Design review: a minibinder for a Psychrobacter prolyl endopeptidase

The starting design was a helical minibinder of 86 residues, set against a prolyl endopeptidase from an unclassified Psychrobacter, or possibly one domain of it. All structures were modelled, and every verdict on binding came from a computed rating of the interface rather than an experiment.

Target sequence: MKFRYARHTNNLDTIIDFYQKIIGLEKLGGFKDHNGYDGVFLGFPDQDWHMEFTYSADKANHHPDRDDLIVFYLDIEEEIKTVIERAKQADILPITSQNPYWNENGIELTDPDGFGVILTVNSLK

Starting design: NFRRRWASLFGSREGYPIEYPSLIELARQYQRRIRQVALYYLKAVEEDGEGSPRAQRIRALLERRIRSFERFLREYGPEYLRELAQ

Predicted structure:
Amino acid sequence: MKFRYARHTNNLDTIIDFYQKIIGLEKLGGFKDHNGYDGVFLGFPDQDWHMEFTYSADKANHHPDRDDLIVFYLDIEEEIKTVIERAKQADILPITSQNPYWNENGIELTDPDGFGVILTVNSLK
Amino acid sequence: NFRRRWASLFGSREGYPIEYPSLIELARQYQRRIRQVALYYLKAVEEDGEGSPRAQRIRALLERRIRSFERFLREYGPEYLRELAQ
């Protein structure tokens, strides 16, 4: 099974910078002015999942809940520490998660559109 | 042929004027992931020793990422070598 997370954004460059430069995803492709949409694919070349972000003249109207989370399961703790340091250099600090489980089992960042992003190394239990 | 195989990873987007990374850029993406873990491994060996559980876990990850790059070279190697040779 393949997986795509697709979301519209009003700030395509800012979203790319967050997911690429802070989270550490790679740019796998993109498109410009295809039926009025610009888009990007982010992820890793050896994974069966990716994210798609789009921009157009029709603006996104996001109202994320505190429990609307994107969860990245990283392989080692060193990878989480590196993300935290990159975020700190960009003045993005971890926040306390609404669900107390994540305060014990990961860290939460807020992406530029207000969505929660969890970084963890634990398998689901 | 690479473009067709790469576009299939994004489903029905084969009809889009999609900008794709070159094989050189894809190889660099694999190499960045390997290099990052290699640096973590060297630091773990320095701090905890080569036989430590931490160093062994990171070494296992490094080996997995090297195998992923080997699969890339097996699948796209001839086309990749042609891009390098230009």

The binder's first helix laid Trp6 against target Leu28 and Pro45, and Phe10 against Leu28, Phe41 and His50 on the target's strands. The following loop ran past target Gly30 and His34. The second helix reached from target Glu26 and Phe44 to Ile76 and Glu78, while the third faced the target's acidic Asp46, Asp75, Glu78 and Glu79. All substitutions below are in the binder.

Step 1, Gln29→Met/Tyr40→Phe, outperformed the starting design in silico. Gln29 had hydrogen-bonded to the backbone of target Lys27; methionine gave that up, stayed against target Glu26 and reached Pro45, a suitable partner for a nonpolar chain. Phe40 lost the hydroxyl's bond to target Thr82 but still covered Ile76 and Glu78. Nonpolar contact may have outweighed the lost bonds. Both substitutions were carried forward in the best design so far.

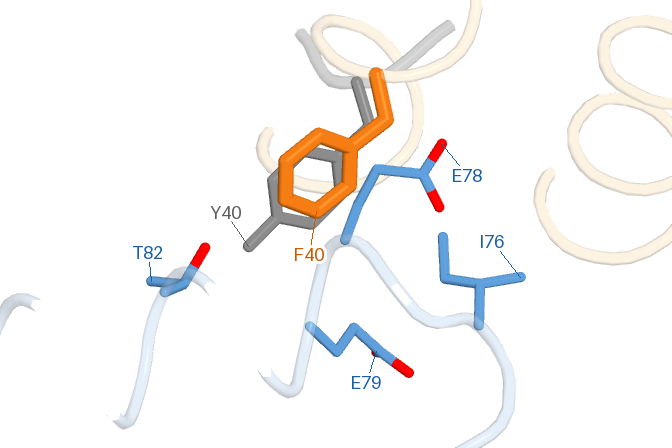
Binder Tyr40→Phe, with the old side chain gray, the new one orange, and target Ile76, Glu78, Glu79 and Thr82 blue. Each close-up shows one of several predicted models, with close polar atoms joined by dashes; the text goes by what most predictions agree on, which may be fewer bonds.

Step 2, Arg54→Asn/Arg65→His, left predicted binding about level and was not kept. Arg54's salt bridge to target Glu78 disappeared, as did those from Arg65 to target Asp75 and Glu79. Binder Arg33 and Arg64 paired with target Asp46 and Asp75, respectively, which may have compensated.

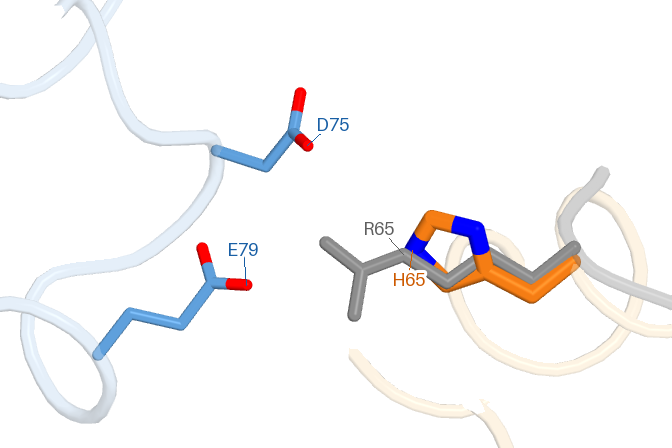
Binder Arg65→His beside target Asp75 and Glu79.

In step 3, Tyr20→Trp/Leu61→Lys gave a poorer predicted binder. Trp20 lay against target Gly29 and Phe41, where tyrosine had only skimmed the surface. Lys61 kept leucine's contacts and formed salt bridges to target Asp75 and Glu79, but binder Arg65 lost its own to Asp75. The lysine may have competed for an acid that already had a partner.

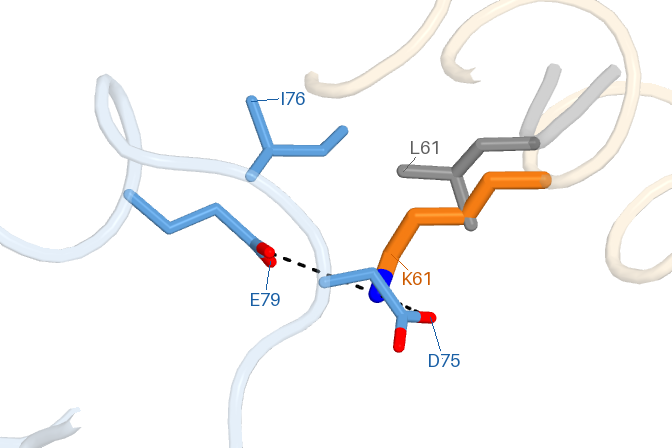
Binder Leu61→Lys with target Asp75, Ile76 and Glu79.

Step 4, Met29→Arg/Ile58→Leu, was predicted to destabilize the complex greatly. Arg29 gained a salt bridge to target Glu26 and a hydrogen bond to the Lys27 backbone, but left Pro45. Leu58 touched target Ile76 as isoleucine had. Losing the proline contact is a plausible cost, though the altered branching at position 58 could also have mattered.

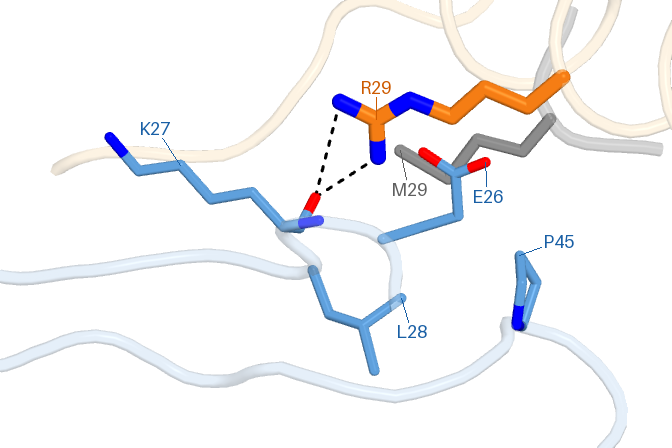
Binder Met29→Arg among target Glu26, Lys27, Leu28 and Pro45.

Pro21→Leu/Leu61→Lys, in step 5, underperformed by a wide margin in silico. Leu21 preserved the contact with target Leu28, and Lys61 again paired with target Asp75 and Glu79 while binder Arg65 let go of Asp75. The contacts hardly explain so large a drop; removing proline may have loosened the binder's loop.

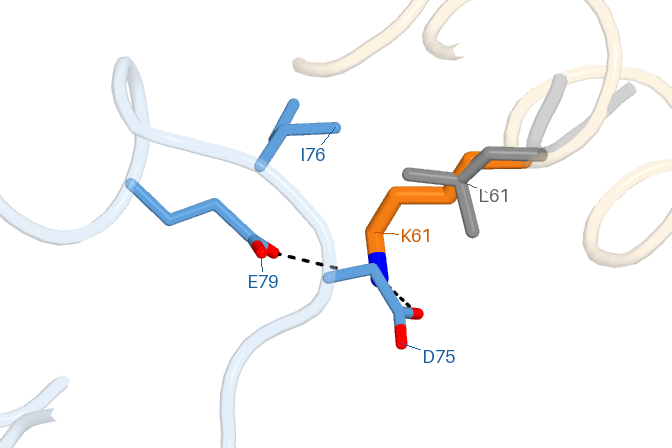
Binder Leu61→Lys facing target Asp75, Ile76 and Glu79.

Step 6, Pro17→Lys/Glu19→Asp/Tyr30→Ile/Arg33→Glu, produced a far poorer predicted binder. The loop substitutions changed little at the interface. Ile30, however, only grazed target Pro45, where tyrosine had covered both Pro45 and Asp46, and Glu33 brought a negative charge near target Glu26. Lost packing and repulsion probably both counted.

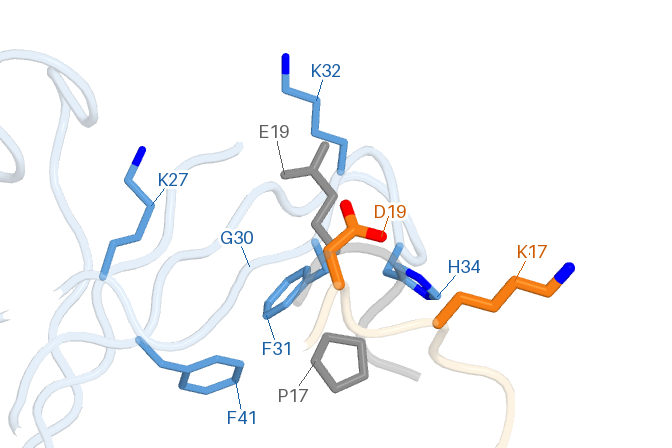
Binder Glu19→Asp and Pro17→Lys near target Gly30, Phe31 and His34.

Step 7, Ile18→Val/Phe40→Tyr, roughly matched the best design so far in silico and was set aside. Val18 stayed as peripheral as isoleucine, while Tyr40 regained its hydrogen bond to target Thr82 and touched Glu79. Either ring therefore seemed acceptable at position 40, hinting that Met29 had mattered more in step 1.

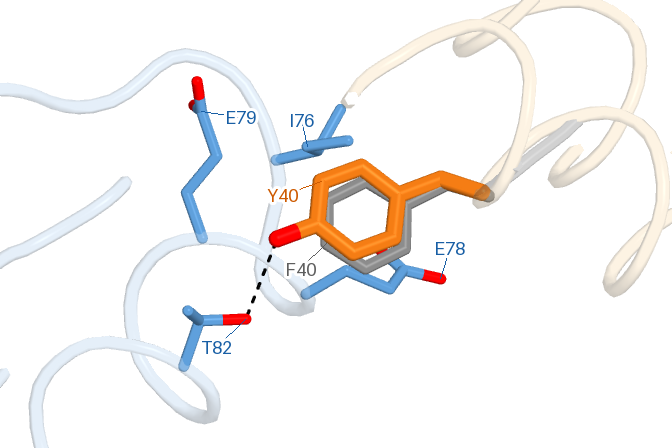
Binder Phe40→Tyr with target Ile76, Glu78, Glu79 and Thr82.

In step 8, Tyr30→Ala/Phe40→Val underperformed badly in silico. Ala30 no longer reached target Pro45 or Asp46, and Val40 kept target Glu78 but lost Ile76. The small side chains apparently could not span gaps that the aromatic rings had filled.

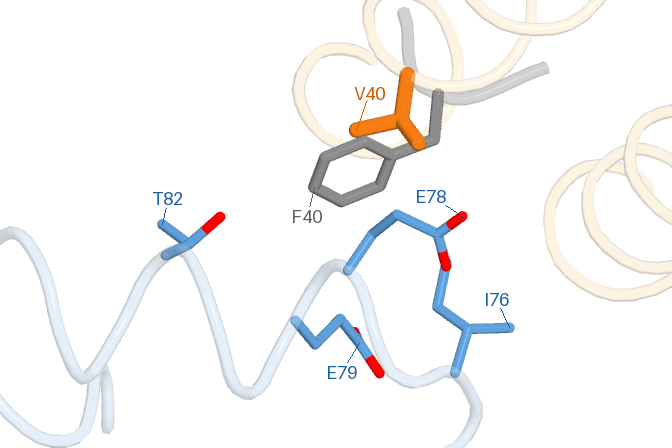
Binder Phe40→Val with target Ile76, Glu78, Glu79 and Thr82.

Step 9, Phe10→Leu/Tyr16→Asp/Glu63→Leu/Ser68→Ala, made little difference to predicted binding and was not adopted. Leu10 retained phenylalanine's contacts with target Leu28, Phe41 and His50, suggesting that this patch did not need a ring. Asp16 gave up target Phe31 and His34, although binder Ile18 picked up Phe31. Ala68 lost the hydrogen bond to target Asp46, and position 63 remained outside the interface.

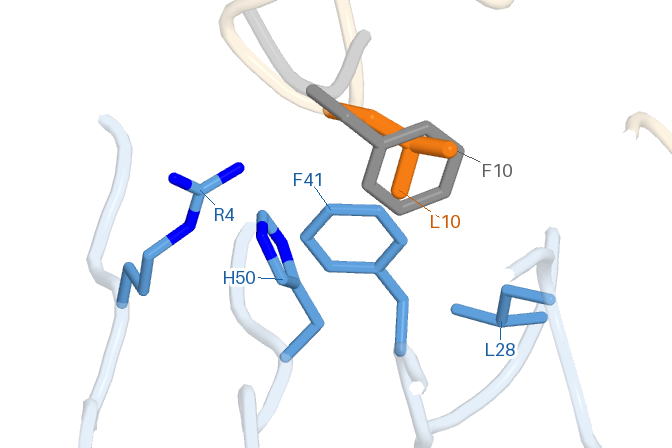
Binder Phe10→Leu among target Arg4, Leu28, Phe41 and His50.

Tyr16→Gln/Glu19→Ile, in step 10, was about neutral in silico, so the best design so far stood. Gln16 lost the contacts with target Phe31 and His34, which again looked dispensable. Ile19 rested on target Gly30 and kept the hydrogen bond to it, a link between backbones that needs no particular side chain.

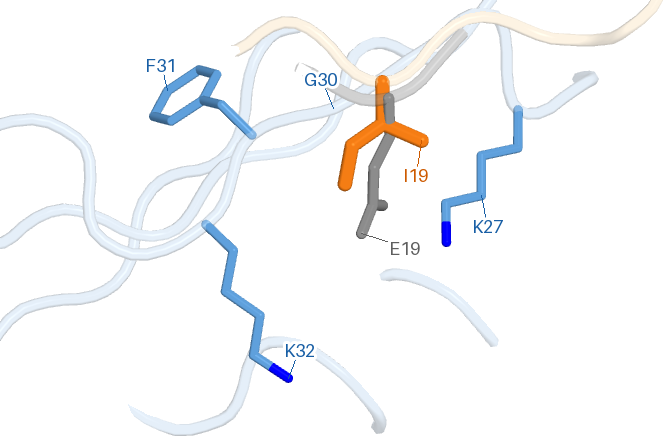
Binder Glu19→Ile beside target Lys27, Gly30, Phe31 and Lys32.

Step 11, Trp6→Leu/Leu61→His, was predicted to destabilize the complex. Tryptophan had covered target Leu28 and Pro45 and hydrogen-bonded to the Leu28 backbone; leucine, smaller and lacking a side-chain donor, did neither. His61 added hydrogen bonds to target Asp75 and Glu79, while binder Arg65 lost its bridge to Glu79. Either substitution could have been responsible.

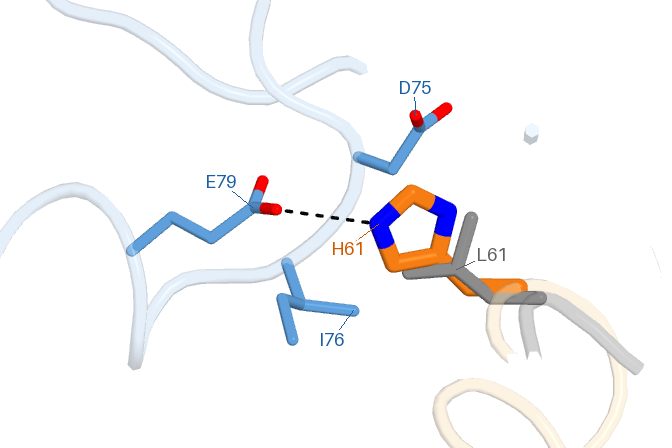
Binder Leu61→His with target Asp75, Ile76 and Glu79.

In step 12, Leu9→Asp/Phe10→Tyr/Tyr16→His/Met29→His made a much poorer predicted binder, and the pose shifted. Asp9 paired with target Arg4 and His29 added target Phe44, but His16 disengaged and Tyr10 held only target Phe41. Binder Trp6 also lost its bond to target Leu28. Added polarity on the first helix may have unseated it from this largely nonpolar patch.

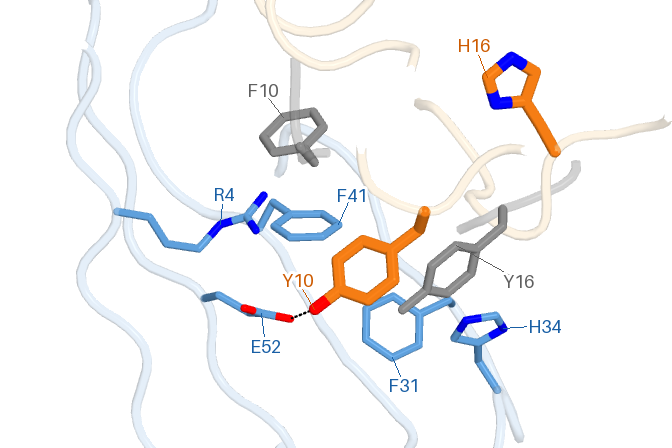
Binder Phe10→Tyr and Tyr16→His near target Arg4, Phe31, His34 and Phe41, with the old binder superimposed on the new pose.

Step 13, Tyr30→Val/Arg32→Asn/Arg33→Trp/Phe40→Tyr, heavily underperformed in silico. Val30 lost target Pro45 and Asp46, and Asn32 dropped the salt bridge to target Glu26. Trp33 spread over target Phe44, Pro45 and Asp46, and Tyr40 bonded to target Thr82. These gains apparently could not offset losing the ring at position 30 and positive charge facing an acidic surface.

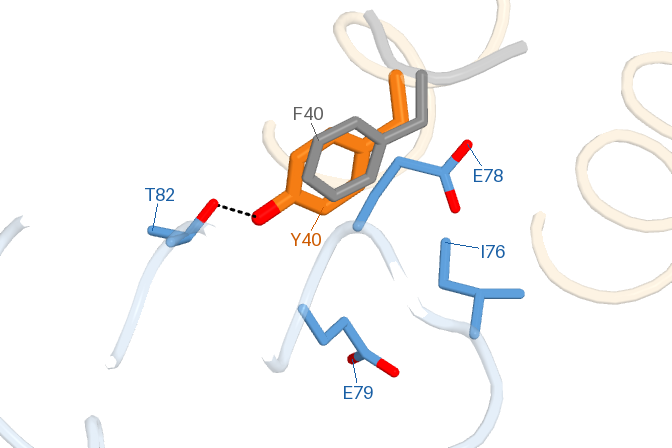
Binder Phe40→Tyr beside target Ile76, Glu78, Glu79 and Thr82.

Trp6→Arg/Gln36→Lys, in step 14, yielded a poorer predicted binder. Arg6, like leucine earlier, had no lasting hold on target Leu28 or Pro45, and binder Phe10 lost its backbone bond to target Arg4. Lys36 replaced a marginal contact with a positive charge near target Arg86, so repulsion may have added to the cost.

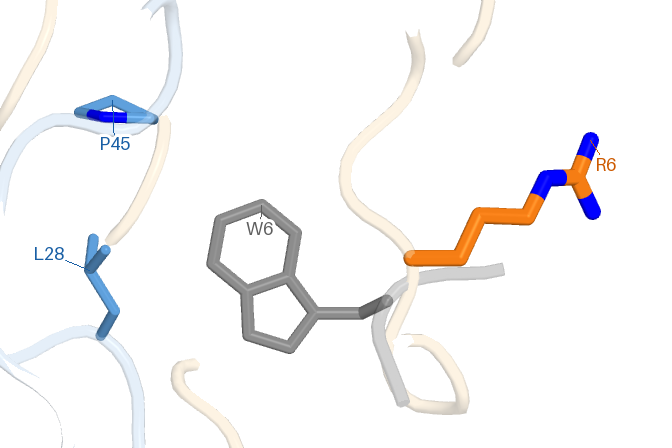
Binder Trp6→Arg with target Leu28 and Pro45.

Step 15, Met29→Gln/Gln31→Arg/Arg33→Gln/Phe40→Tyr, underperformed in silico. Gln29 traded target Pro45 for the Lys27 backbone, as arginine had, consistent with a preference for methionine here. Gln33 stayed on target Phe44 and hydrogen-bonded to Glu26, but its missing charge could also have counted. Arg31 stayed clear of the target, and Tyr40 again reached target Thr82.

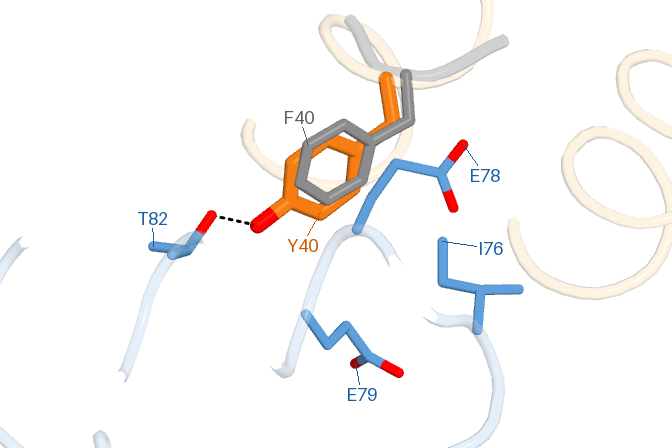
Binder Phe40→Tyr facing target Ile76, Glu78, Glu79 and Thr82.

In step 16, Phe10→Val/Met29→Pro/Arg32→Trp/Ile58→Leu was predicted to destabilize the complex severely. Val10 fell short of target His50, Pro29 lost target Pro45, and Trp32 abandoned the salt bridge to target Glu26; Leu58 remained on target Ile76. Proline may also have distorted the second helix, where binder Arg33 left target Phe44.

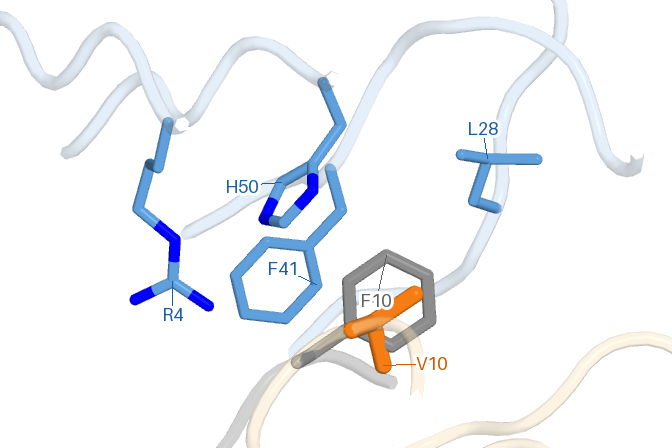
Binder Phe10→Val among target Arg4, Leu28, Phe41 and His50.

Step 17, Tyr16→Trp/Arg65→Ile, came out about even in silico and was not retained. Trp16 held target His34 but not Phe31, and Ile65 lost the bridges to target Asp75 and Glu79. Binder Arg33 paired with Asp75 instead, again suggesting that nearby arginines could cover for one another.

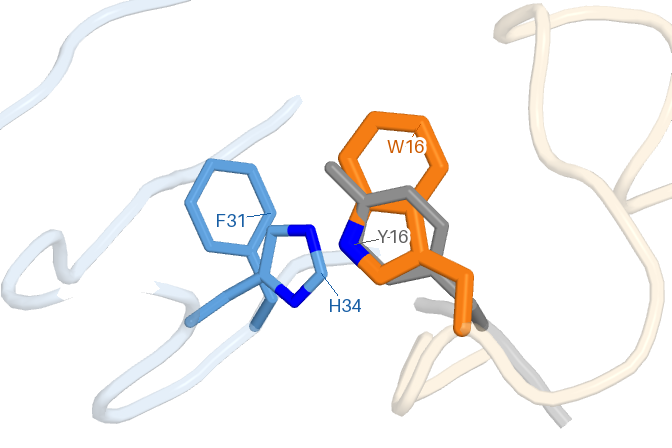
Binder Tyr16→Trp beside target Phe31 and His34.

Step 18, Leu9→Lys/Phe10→Leu/Ser12→Thr/Tyr16→Asp, gave a better predicted binder and became the best design so far. Leu9 had offered only a backbone bond to target Lys2, whereas Lys9 lay along target Pro45 and hydrogen-bonded to the backbone of Phe44, Pro45 and Gln47, whose carbonyls suit its ammonium group. Leu10 added a backbone bond to target His50, Thr12 newly touched target Phe41, and Asp16 only brushed target His34. Since Leu10 and Asp16 had appeared without net benefit in step 9, Lys9 and Thr12 were the likelier contributors, though neither was tested alone.

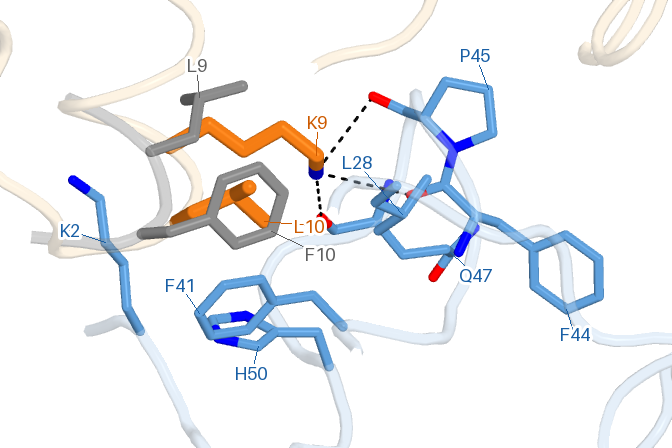
Binder Phe10→Leu and Leu9→Lys with target Leu28, Phe41, Phe44, Pro45, Gln47 and His50.

Step 19, Leu10→Trp/Pro21→Trp, greatly underperformed that design in silico. Trp10 kept target His50 but lost Leu28, Phe41 and its backbone hydrogen bonds, while neighboring binder Ser8 released target Lys2. Trp21 lay on target Glu26 and Lys27 instead of Leu28. Tryptophan may have been too bulky at position 10, and the loop may again have missed its proline.

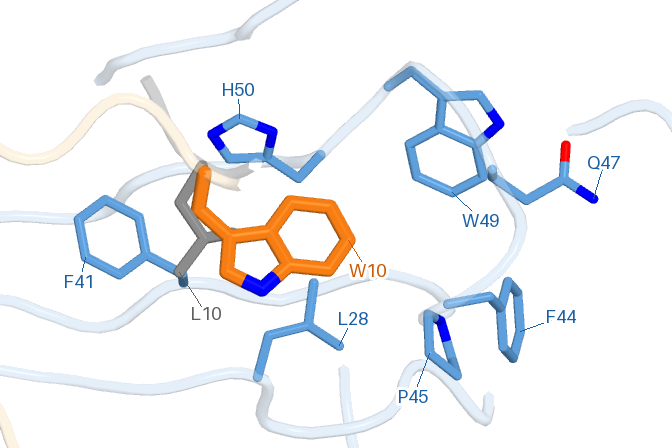
Binder Leu10→Trp among target Leu28, Phe41, Trp49 and His50.

The best design overall came from step 18 and carried Leu9→Lys/Phe10→Leu/Ser12→Thr/Tyr16→Asp/Gln29→Met/Tyr40→Phe. It was a far better predicted binder than the start, with a confidently modelled interface.

Final design: NFRRRWASKLGTREGDPIEYPSLIELARMYQRRIRQVALFYLKAVEEDGEGSPRAQRIRALLERRIRSFERFLREYGPEYLRELAQ

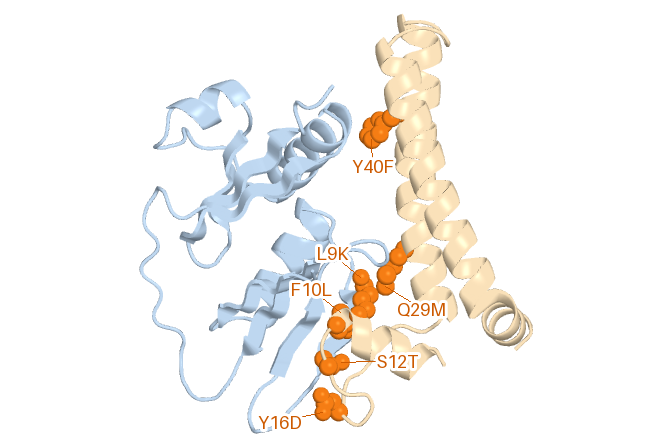
The final complex, with the target pale blue, the binder pale orange and side chains that differ from the start as orange spheres.

Because substitutions always came in groups, the preferences at single positions remained inferences. The predictions favored nonpolar cover over target Leu28, Phe41 and Pro45: tryptophan at binder position 6, leucine or phenylalanine at 10, proline at 21, methionine at 29 and tyrosine at 30, ideally joined by Lys9 and Thr12. Around target Ile76 they favored phenylalanine or tyrosine at binder position 40, with Ile58 and Leu61 retained. Binder Arg32 and Arg33 suited the acidic surface, whereas positions 16, 19, 54 and 65 tolerated change. The predictions disfavored shrinking the rings at 6, 30 and 40, putting valine, tyrosine or tryptophan at 10, placing like charges near target Glu26 or Arg86, and exchanging the nonpolar side chains at 29 and 61 for extra polar bonds.